The target is the late competence development protein ComFB from Bacillota, possibly a single domain of it.

Target sequence: MIRNYIELTVEETVDDVIQKYKEKNPNTCTCARCRLDTMAIALNNLPTRYVVTNEGEIYTKVAMDLVGGRAQIVAAILNAIKIVQSNPRH

Starting minibinder sequence: SSEPLINLLERAIRELERQIARIKRLVARAARAGDERARRRHQRRLRRIQRTHRMLLGDHAEFMSQ

Here is the predicted structure of the unmutated complex.
Amino acid sequence: MIRNYIELTVEETVDDVIQKYKEKNPNTCTCARCRLDTMAIALNNLPTRYVVTNEGEIYTKVAMDLVGGRAQIVAAILNAIKIVQSNPRH
Amino acid sequence: SSEPLINLLERAIRELERQIARIKRLVARAARAGDERARRRHQRRLRRIQRTHRMLLGDHAEFMSQ
């Protein structure tokens, strides 16, 4: 099966980053729409990384490269949070 | 578990600094090899990562002032 590893990682990471952001910024909206808008903005500012998965197995070399790329994912999510929270759609 | 946002930022910043150092070496290696396509590819990645690094440094400074 082919998957975009960046999308999977954003989905795994976004809620943690939003929660940590809200701890410093209590007025942060965490509704489902704000969450989805945050993910969409973050993904549109990240490159893709298509990988082959076999029952969820992802090779360690790809994960190692994306450990440094995880910092970029965190940064993209933080940037997206700021955009969404400045222009809430609800 | 629930680490503070400042610790997440500091970890991310250190990871980006390691990546910047690594990619600068790739740019230099490509330049010495005369591989202009690789050099431009690595330089684009470097510029993107350096921009991200500056953004996280700004976020870190902002959160430290709160």

All structures and effects on binding described here are computed predictions, and none has been measured in a laboratory.

## Trial 1: D59->Q

The swap D59->Q, in binder helix 2, is expected to hurt. D59 forms a salt bridge with target K82, whereas the glutamine variant cannot be placed reliably on the target. Losing the negative charge opposite that lysine is a likely cause. The starting sequence remains the working design.

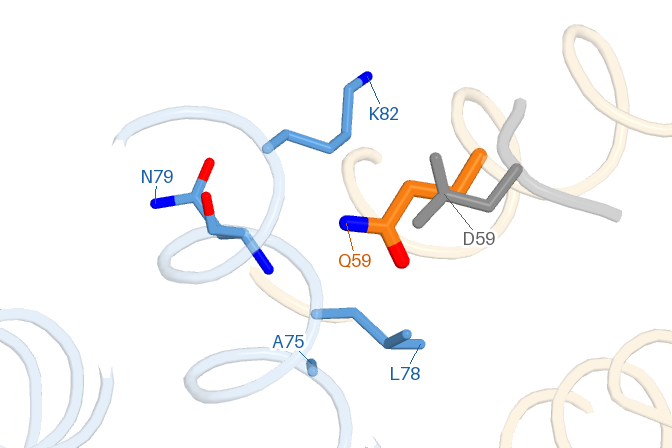
Binder swap D59->Q, with the old side chain gray, the new one orange, and target A75, L78, N79 and K82 blue. These views use one predicted model apiece and draw its polar contacts as dashes; the text goes by what most predictions agree on, which may be fewer bonds.

## Trial 2: L56->A

L56->A, also in helix 2, is predicted to be strongly deleterious. The leucine rests against target A75, and without it the binder has no dependable placement. Alanine is probably too short to fill the space over so small a target residue. L56 stays.

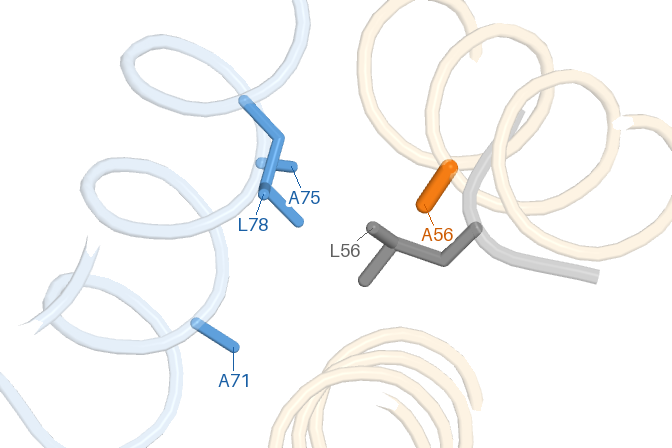
L56->A beside target A71, A75 and L78.

## Trial 3: L8->R, M55->I, D59->E

Together, L8->R in helix 1 and M55->I and D59->E in helix 2 are predicted to be very harmful. Beforehand, L8 lies against target K20 and V74, M55 meets target N79, and D59 pairs with target K82. Afterwards the complex is too uncertain to read. Arginine may suit the nonpolar V74 poorly, but no single swap can be blamed. All three are dropped.

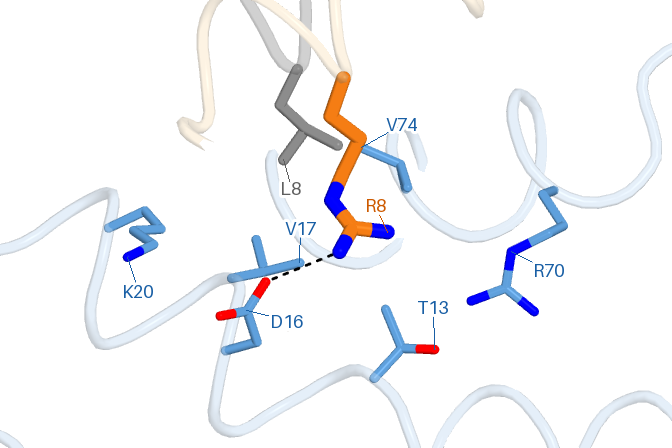
L8->R among target residues including V17, K20, R70 and V74.

## Trial 4: L56->A, D59->L, S65->A

The helix 2 combination L56->A, D59->L and S65->A is expected to hurt badly. It replaces the side chains facing target A75 and K82, plus a serine with no regular partner, and yields no trustworthy arrangement. Given trial 2, L56->A could account for the damage alone. The set is discarded.

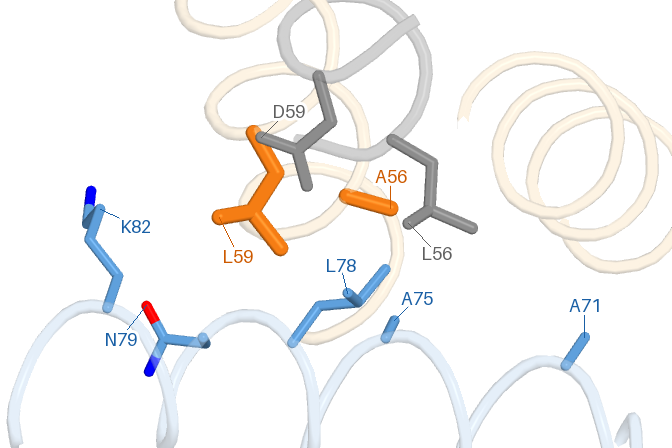
D59->L and L56->A with target A71, A75, L78, N79 and K82.

## Trial 5: T52->S

T52->S, in helix 2, is predicted to be beneficial. Threonine grazes target Q72 and A75, while serine, a methyl group smaller, grazes only A75. Elsewhere, binder L8 reaches target V17 and binder Q66 gains a hydrogen bond to target K24. The binder may settle differently, though the local contacts explain little. S52 enters the working design.

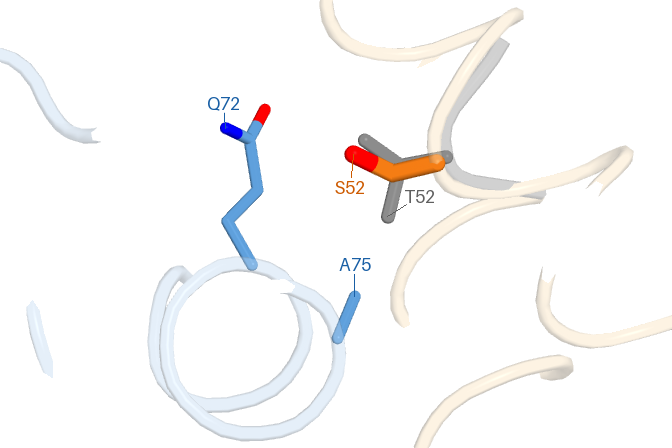
T52->S next to target Q72 and A75.

## Trial 6: M55->F

One turn along helix 2, M55->F is predicted to be harmful. Methionine lies across target A75 and N79, but phenylalanine finds no lasting contact, and binder Q66 loses its hydrogen bond to target K24. A flexible chain probably follows this surface better than a rigid ring. M55 is retained.

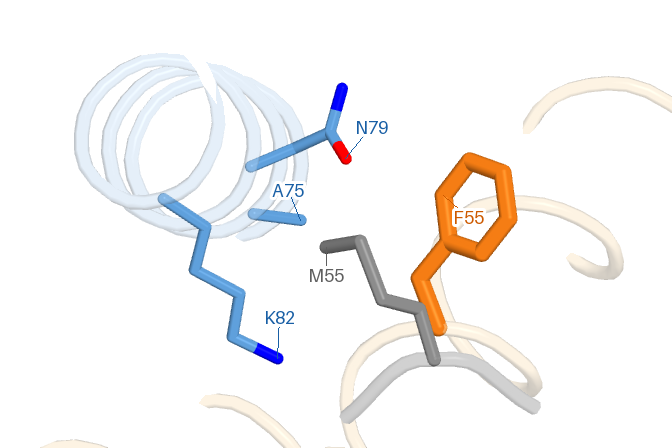
M55->F with target A75, N79 and K82.

## Trial 7: I49->N

I49->N, in helix 2, is expected to help. Both side chains sit against target Q72, so the local contact does not explain the gain. The difference appears in helix 1, where binder E15 adds hydrogen bonds to the backbone of target R70 and A71, suggesting an indirect effect. N49 is carried forward.

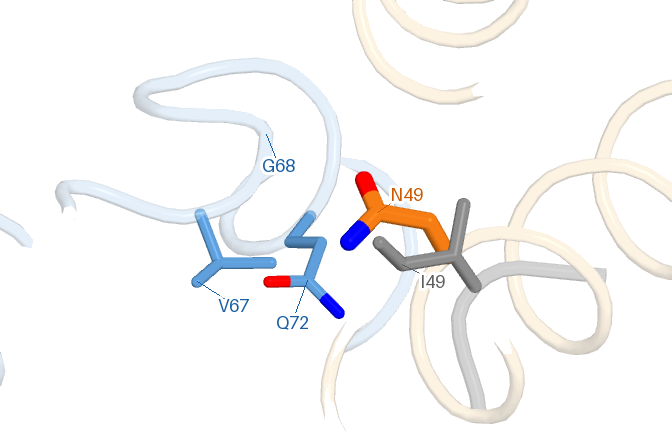
I49->N near target V67, G68 and Q72.

## Trial 8: E3->D

In the binder's N-terminal loop, E3->D is predicted to be helpful. Glutamate leans on target K20, while the shorter aspartate forms a salt bridge with target K24, perhaps because its charge is better positioned. Binder Q66 lets go of K24, but binder L9 and F63 gain packing against target L78 and Y21 respectively, and binder E62 pairs with target K82. The working design takes D3.

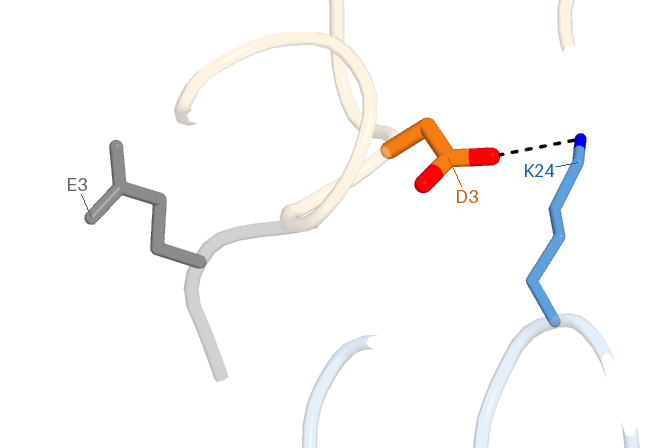
E3->D and target K24, with the old binder overlaid on the new pose.

## Trial 9: E15->F

E15->F, in helix 1, is expected to hurt severely. Glutamate lies against target A71, whereas the ring meets target G68. The binder shifts, separating its L8 from target V17 and its Q19 from G68. A bulky aromatic group seems not to fit this close to the target backbone. E15 stays.

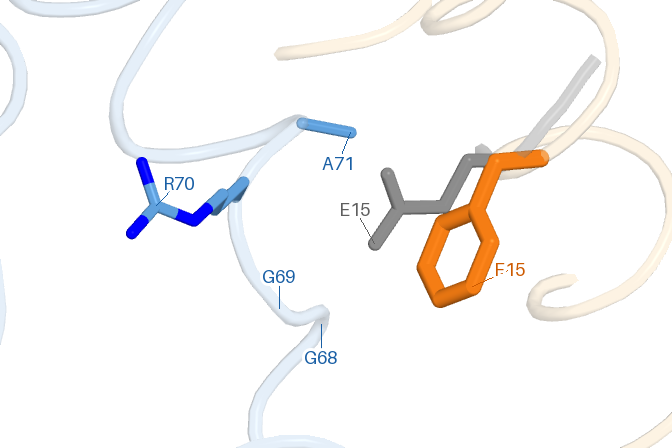
E15->F beside target G68, G69, R70 and A71.

## Trial 10: R45->H

The helix 2 swap R45->H is predicted to be neutral. Arginine only brushes target D65, and histidine has no consistent partner, so there is apparently little to lose here. The working design keeps R45.

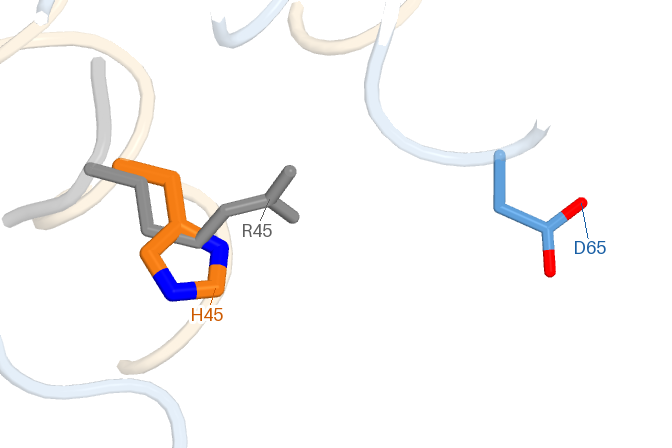
R45->H and target D65.

## Trial 11: D59->L

On its own, D59->L in helix 2 is predicted to be deleterious. The salt bridge to target K82 gives way to packing against target L78 and K82, and binder M55 picks up target A75. The added nonpolar contact apparently cannot replace the charge pair, in line with the glutamine result. D59 remains.

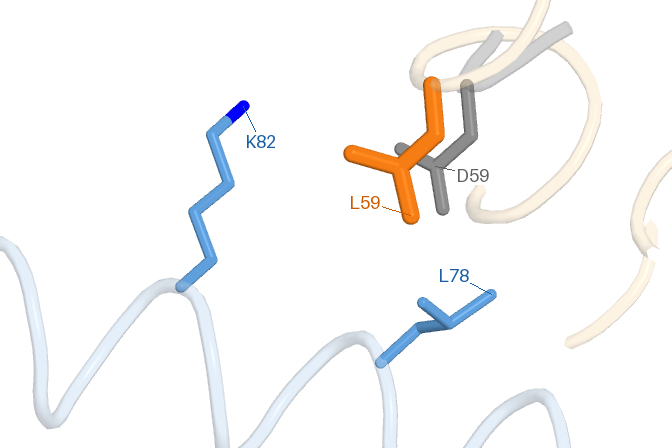
D59->L with target L78 and K82.

## Trial 12: E62->A

E62->A, late in helix 2, is predicted to be harmless. Alanine gives up a salt bridge to target K82, while binder M55 gains contact with target A75. Binder D59 still pairs with that lysine, which may make a second acid dispensable. The swap is not adopted.

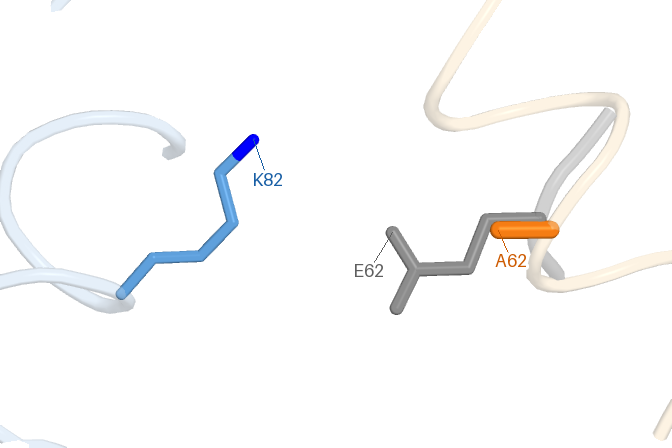
E62->A and target K82.

## Trial 13: P4->L

At the start of helix 1, P4->L is predicted to be highly deleterious. Proline sits against target K20, and with leucine the binder's position becomes uncertain. Proline's compact ring may both fit the lysine and shape the start of the helix, though these roles cannot be separated here. P4 is kept.

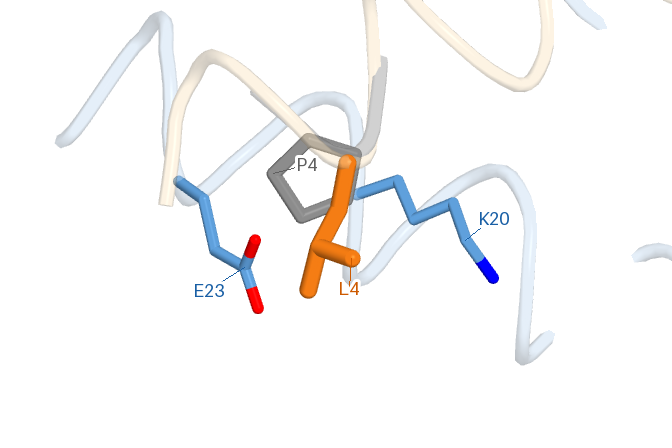
P4->L near target K20 and E23.

## Trial 14: R48->W

R48->W, in helix 2, is expected neither to help nor to hurt. Tryptophan preserves arginine's contact with target P47 and adds packing and a hydrogen bond with target Q72, to which binder N49 and S52 now also bond. The contacts do not explain why this richer network brings no gain. R48 stays.

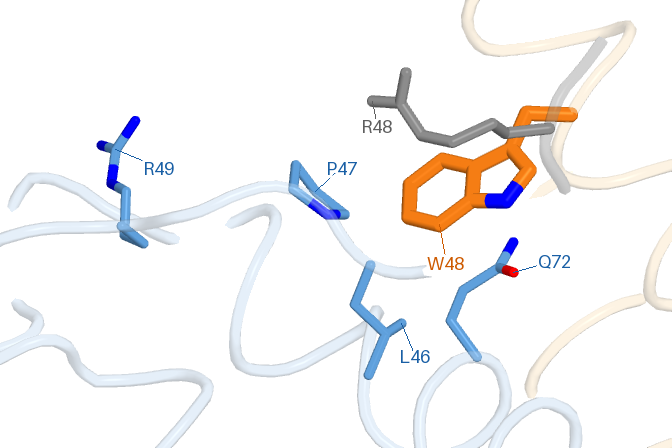
R48->W among target L46, P47, R49 and Q72.

## Trial 15: L9->V, Q19->G, I23->L

The helix 1 set L9->V, Q19->G and I23->L is predicted to be beneficial. V9 only skims target L78, where leucine was packed, and G19 trades glutamine's contact with target G68 for a light touch on target V67. L23 settles against V67, whereas isoleucine had no stable partner.

Binder N49 also gains a hydrogen bond to the V67 backbone, and binder F63 and Q66 reach target L78 and K24 respectively. Removing the side chain at position 19 may let the target loop nestle closer, but the credit belongs to the set. All three join the working design.

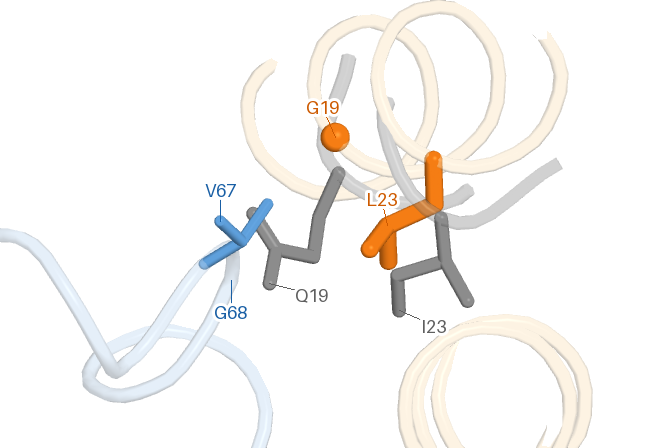
Q19->G and I23->L beside target V67 and G68.

## Trial 16: N49->I, S52->T, Q66->N

Combining N49->I and S52->T in helix 2 with Q66->N at the C-terminus is predicted to be neutral. I49 replaces the backbone hydrogen bond to target V67 with packing, T52 still meets target Q72, and N66 scarcely reaches target K24. Binder R48 leaves target P47 to hydrogen bond with Q72 and the backbone of target N45, and binder F63 loses target L78.

Two earlier helpful swaps are reversed without net cost, so their value may depend on their surroundings. The working design is unchanged.

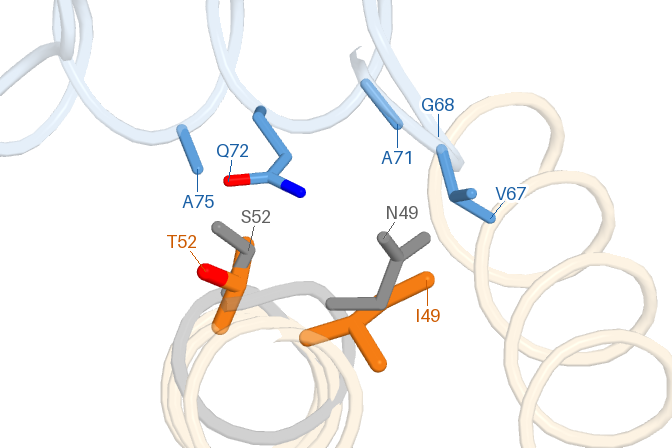
N49->I and S52->T with target V67, G68, A71, Q72 and A75.

## Trial 17: S52->A

S52->A, in helix 2, is predicted to be harmless. Alanine rests on target Q72 as serine does, suggesting that the hydroxyl is unnecessary. Binder R45 gains a hydrogen bond to the backbone of target D65, and binder M55 meets target A75, without overall benefit. S52 remains.

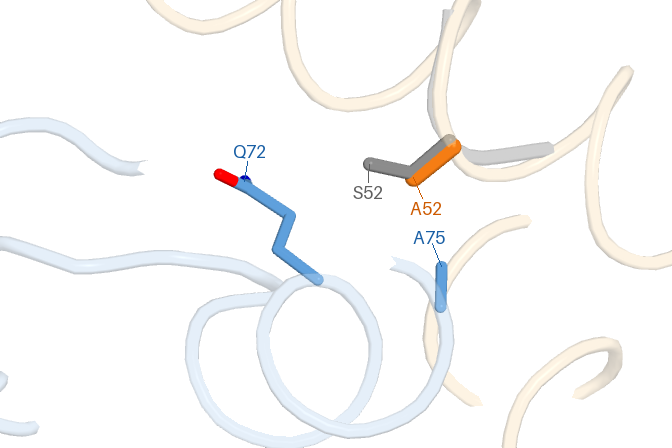
S52->A next to target Q72 and A75.

## Trial 18: E15->Q, R48->N, N49->V

E15->Q in helix 1, with R48->N and N49->V in helix 2, is expected to make little difference. Q15 stays against target A71 but loses the backbone hydrogen bond there and the contact with target G68. N48 leaves target P47 and just grazes target Q72, while V49 exchanges a hydrogen bond for packing at target V67. These bonds appear replaceable, at least in combination. None of the swaps is kept.

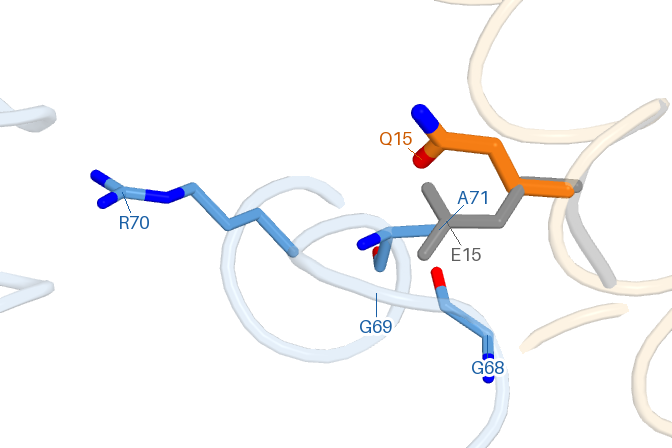
E15->Q beside target G68, G69, R70 and A71.

## Trial 19: L16->R

L16->R, in helix 1, is predicted to be very harmful. Leucine covers target G68 and A71, while arginine holds no persistent contact. The binder moves, breaking the bond from its N49 to target V67 and pulling its S52 off target Q72. This small, nonpolar patch probably cannot accommodate a long, charged side chain. L16 stays.

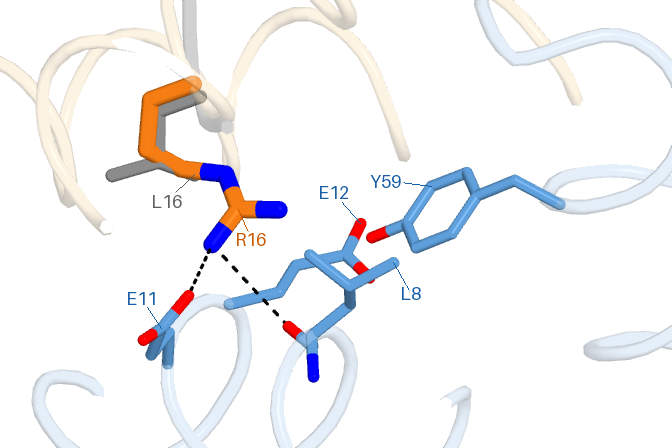
L16->R with target L8, E11, E12 and Y59, the old binder overlaid on the new pose.

## What the predictions favor

The best-ranked variant is the working design from trial 15, carrying E3->D, L9->V, Q19->G, I23->L, I49->N and T52->S. It ranks far above the start in the predictions, and its interface is modelled with confidence.

Final sequence: SSDPLINLVERAIRELERGIARLKRLVARAARAGDERARRRHQRRLRRNQRSHRMLLGDHAEFMSQ

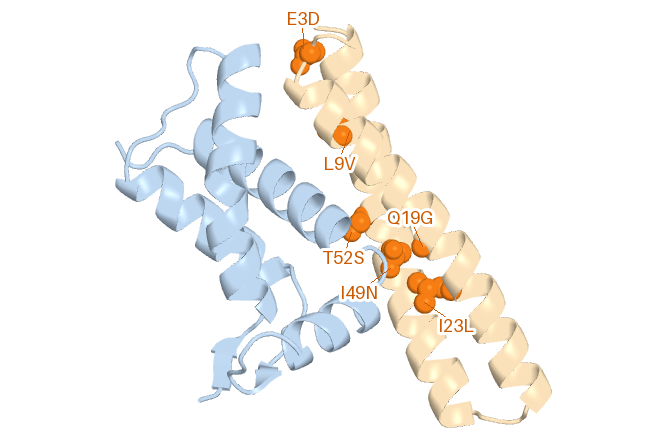
The final complex, with the target pale blue, the binder pale orange, and side chains that differ from the start as orange spheres.

The predictions favor nonpolar side chains over the target's small residues, above all binder L16 on target G68 and A71, and binder L56 on target A75. Flexible M55 suits the surface at target N79, and P4 is preferred against target K20. Binder L5, L8, A12 and F63 extend the modelled packing, although none is varied alone.

Aspartates are favored at binder positions 3 and 59, opposite target K24 and K82. Near target V67, binder G19 and L23 are supported only as a set with V9. Binder positions 45, 48, 49, 52 and 62 tolerate some variation, and extra hydrogen bonds there do not guarantee a predicted gain.

The predictions disfavor aromatic rings at binder positions 15 and 55, arginine at 16, leucine at 4, shortening L56 to alanine, and removing the charge at 59.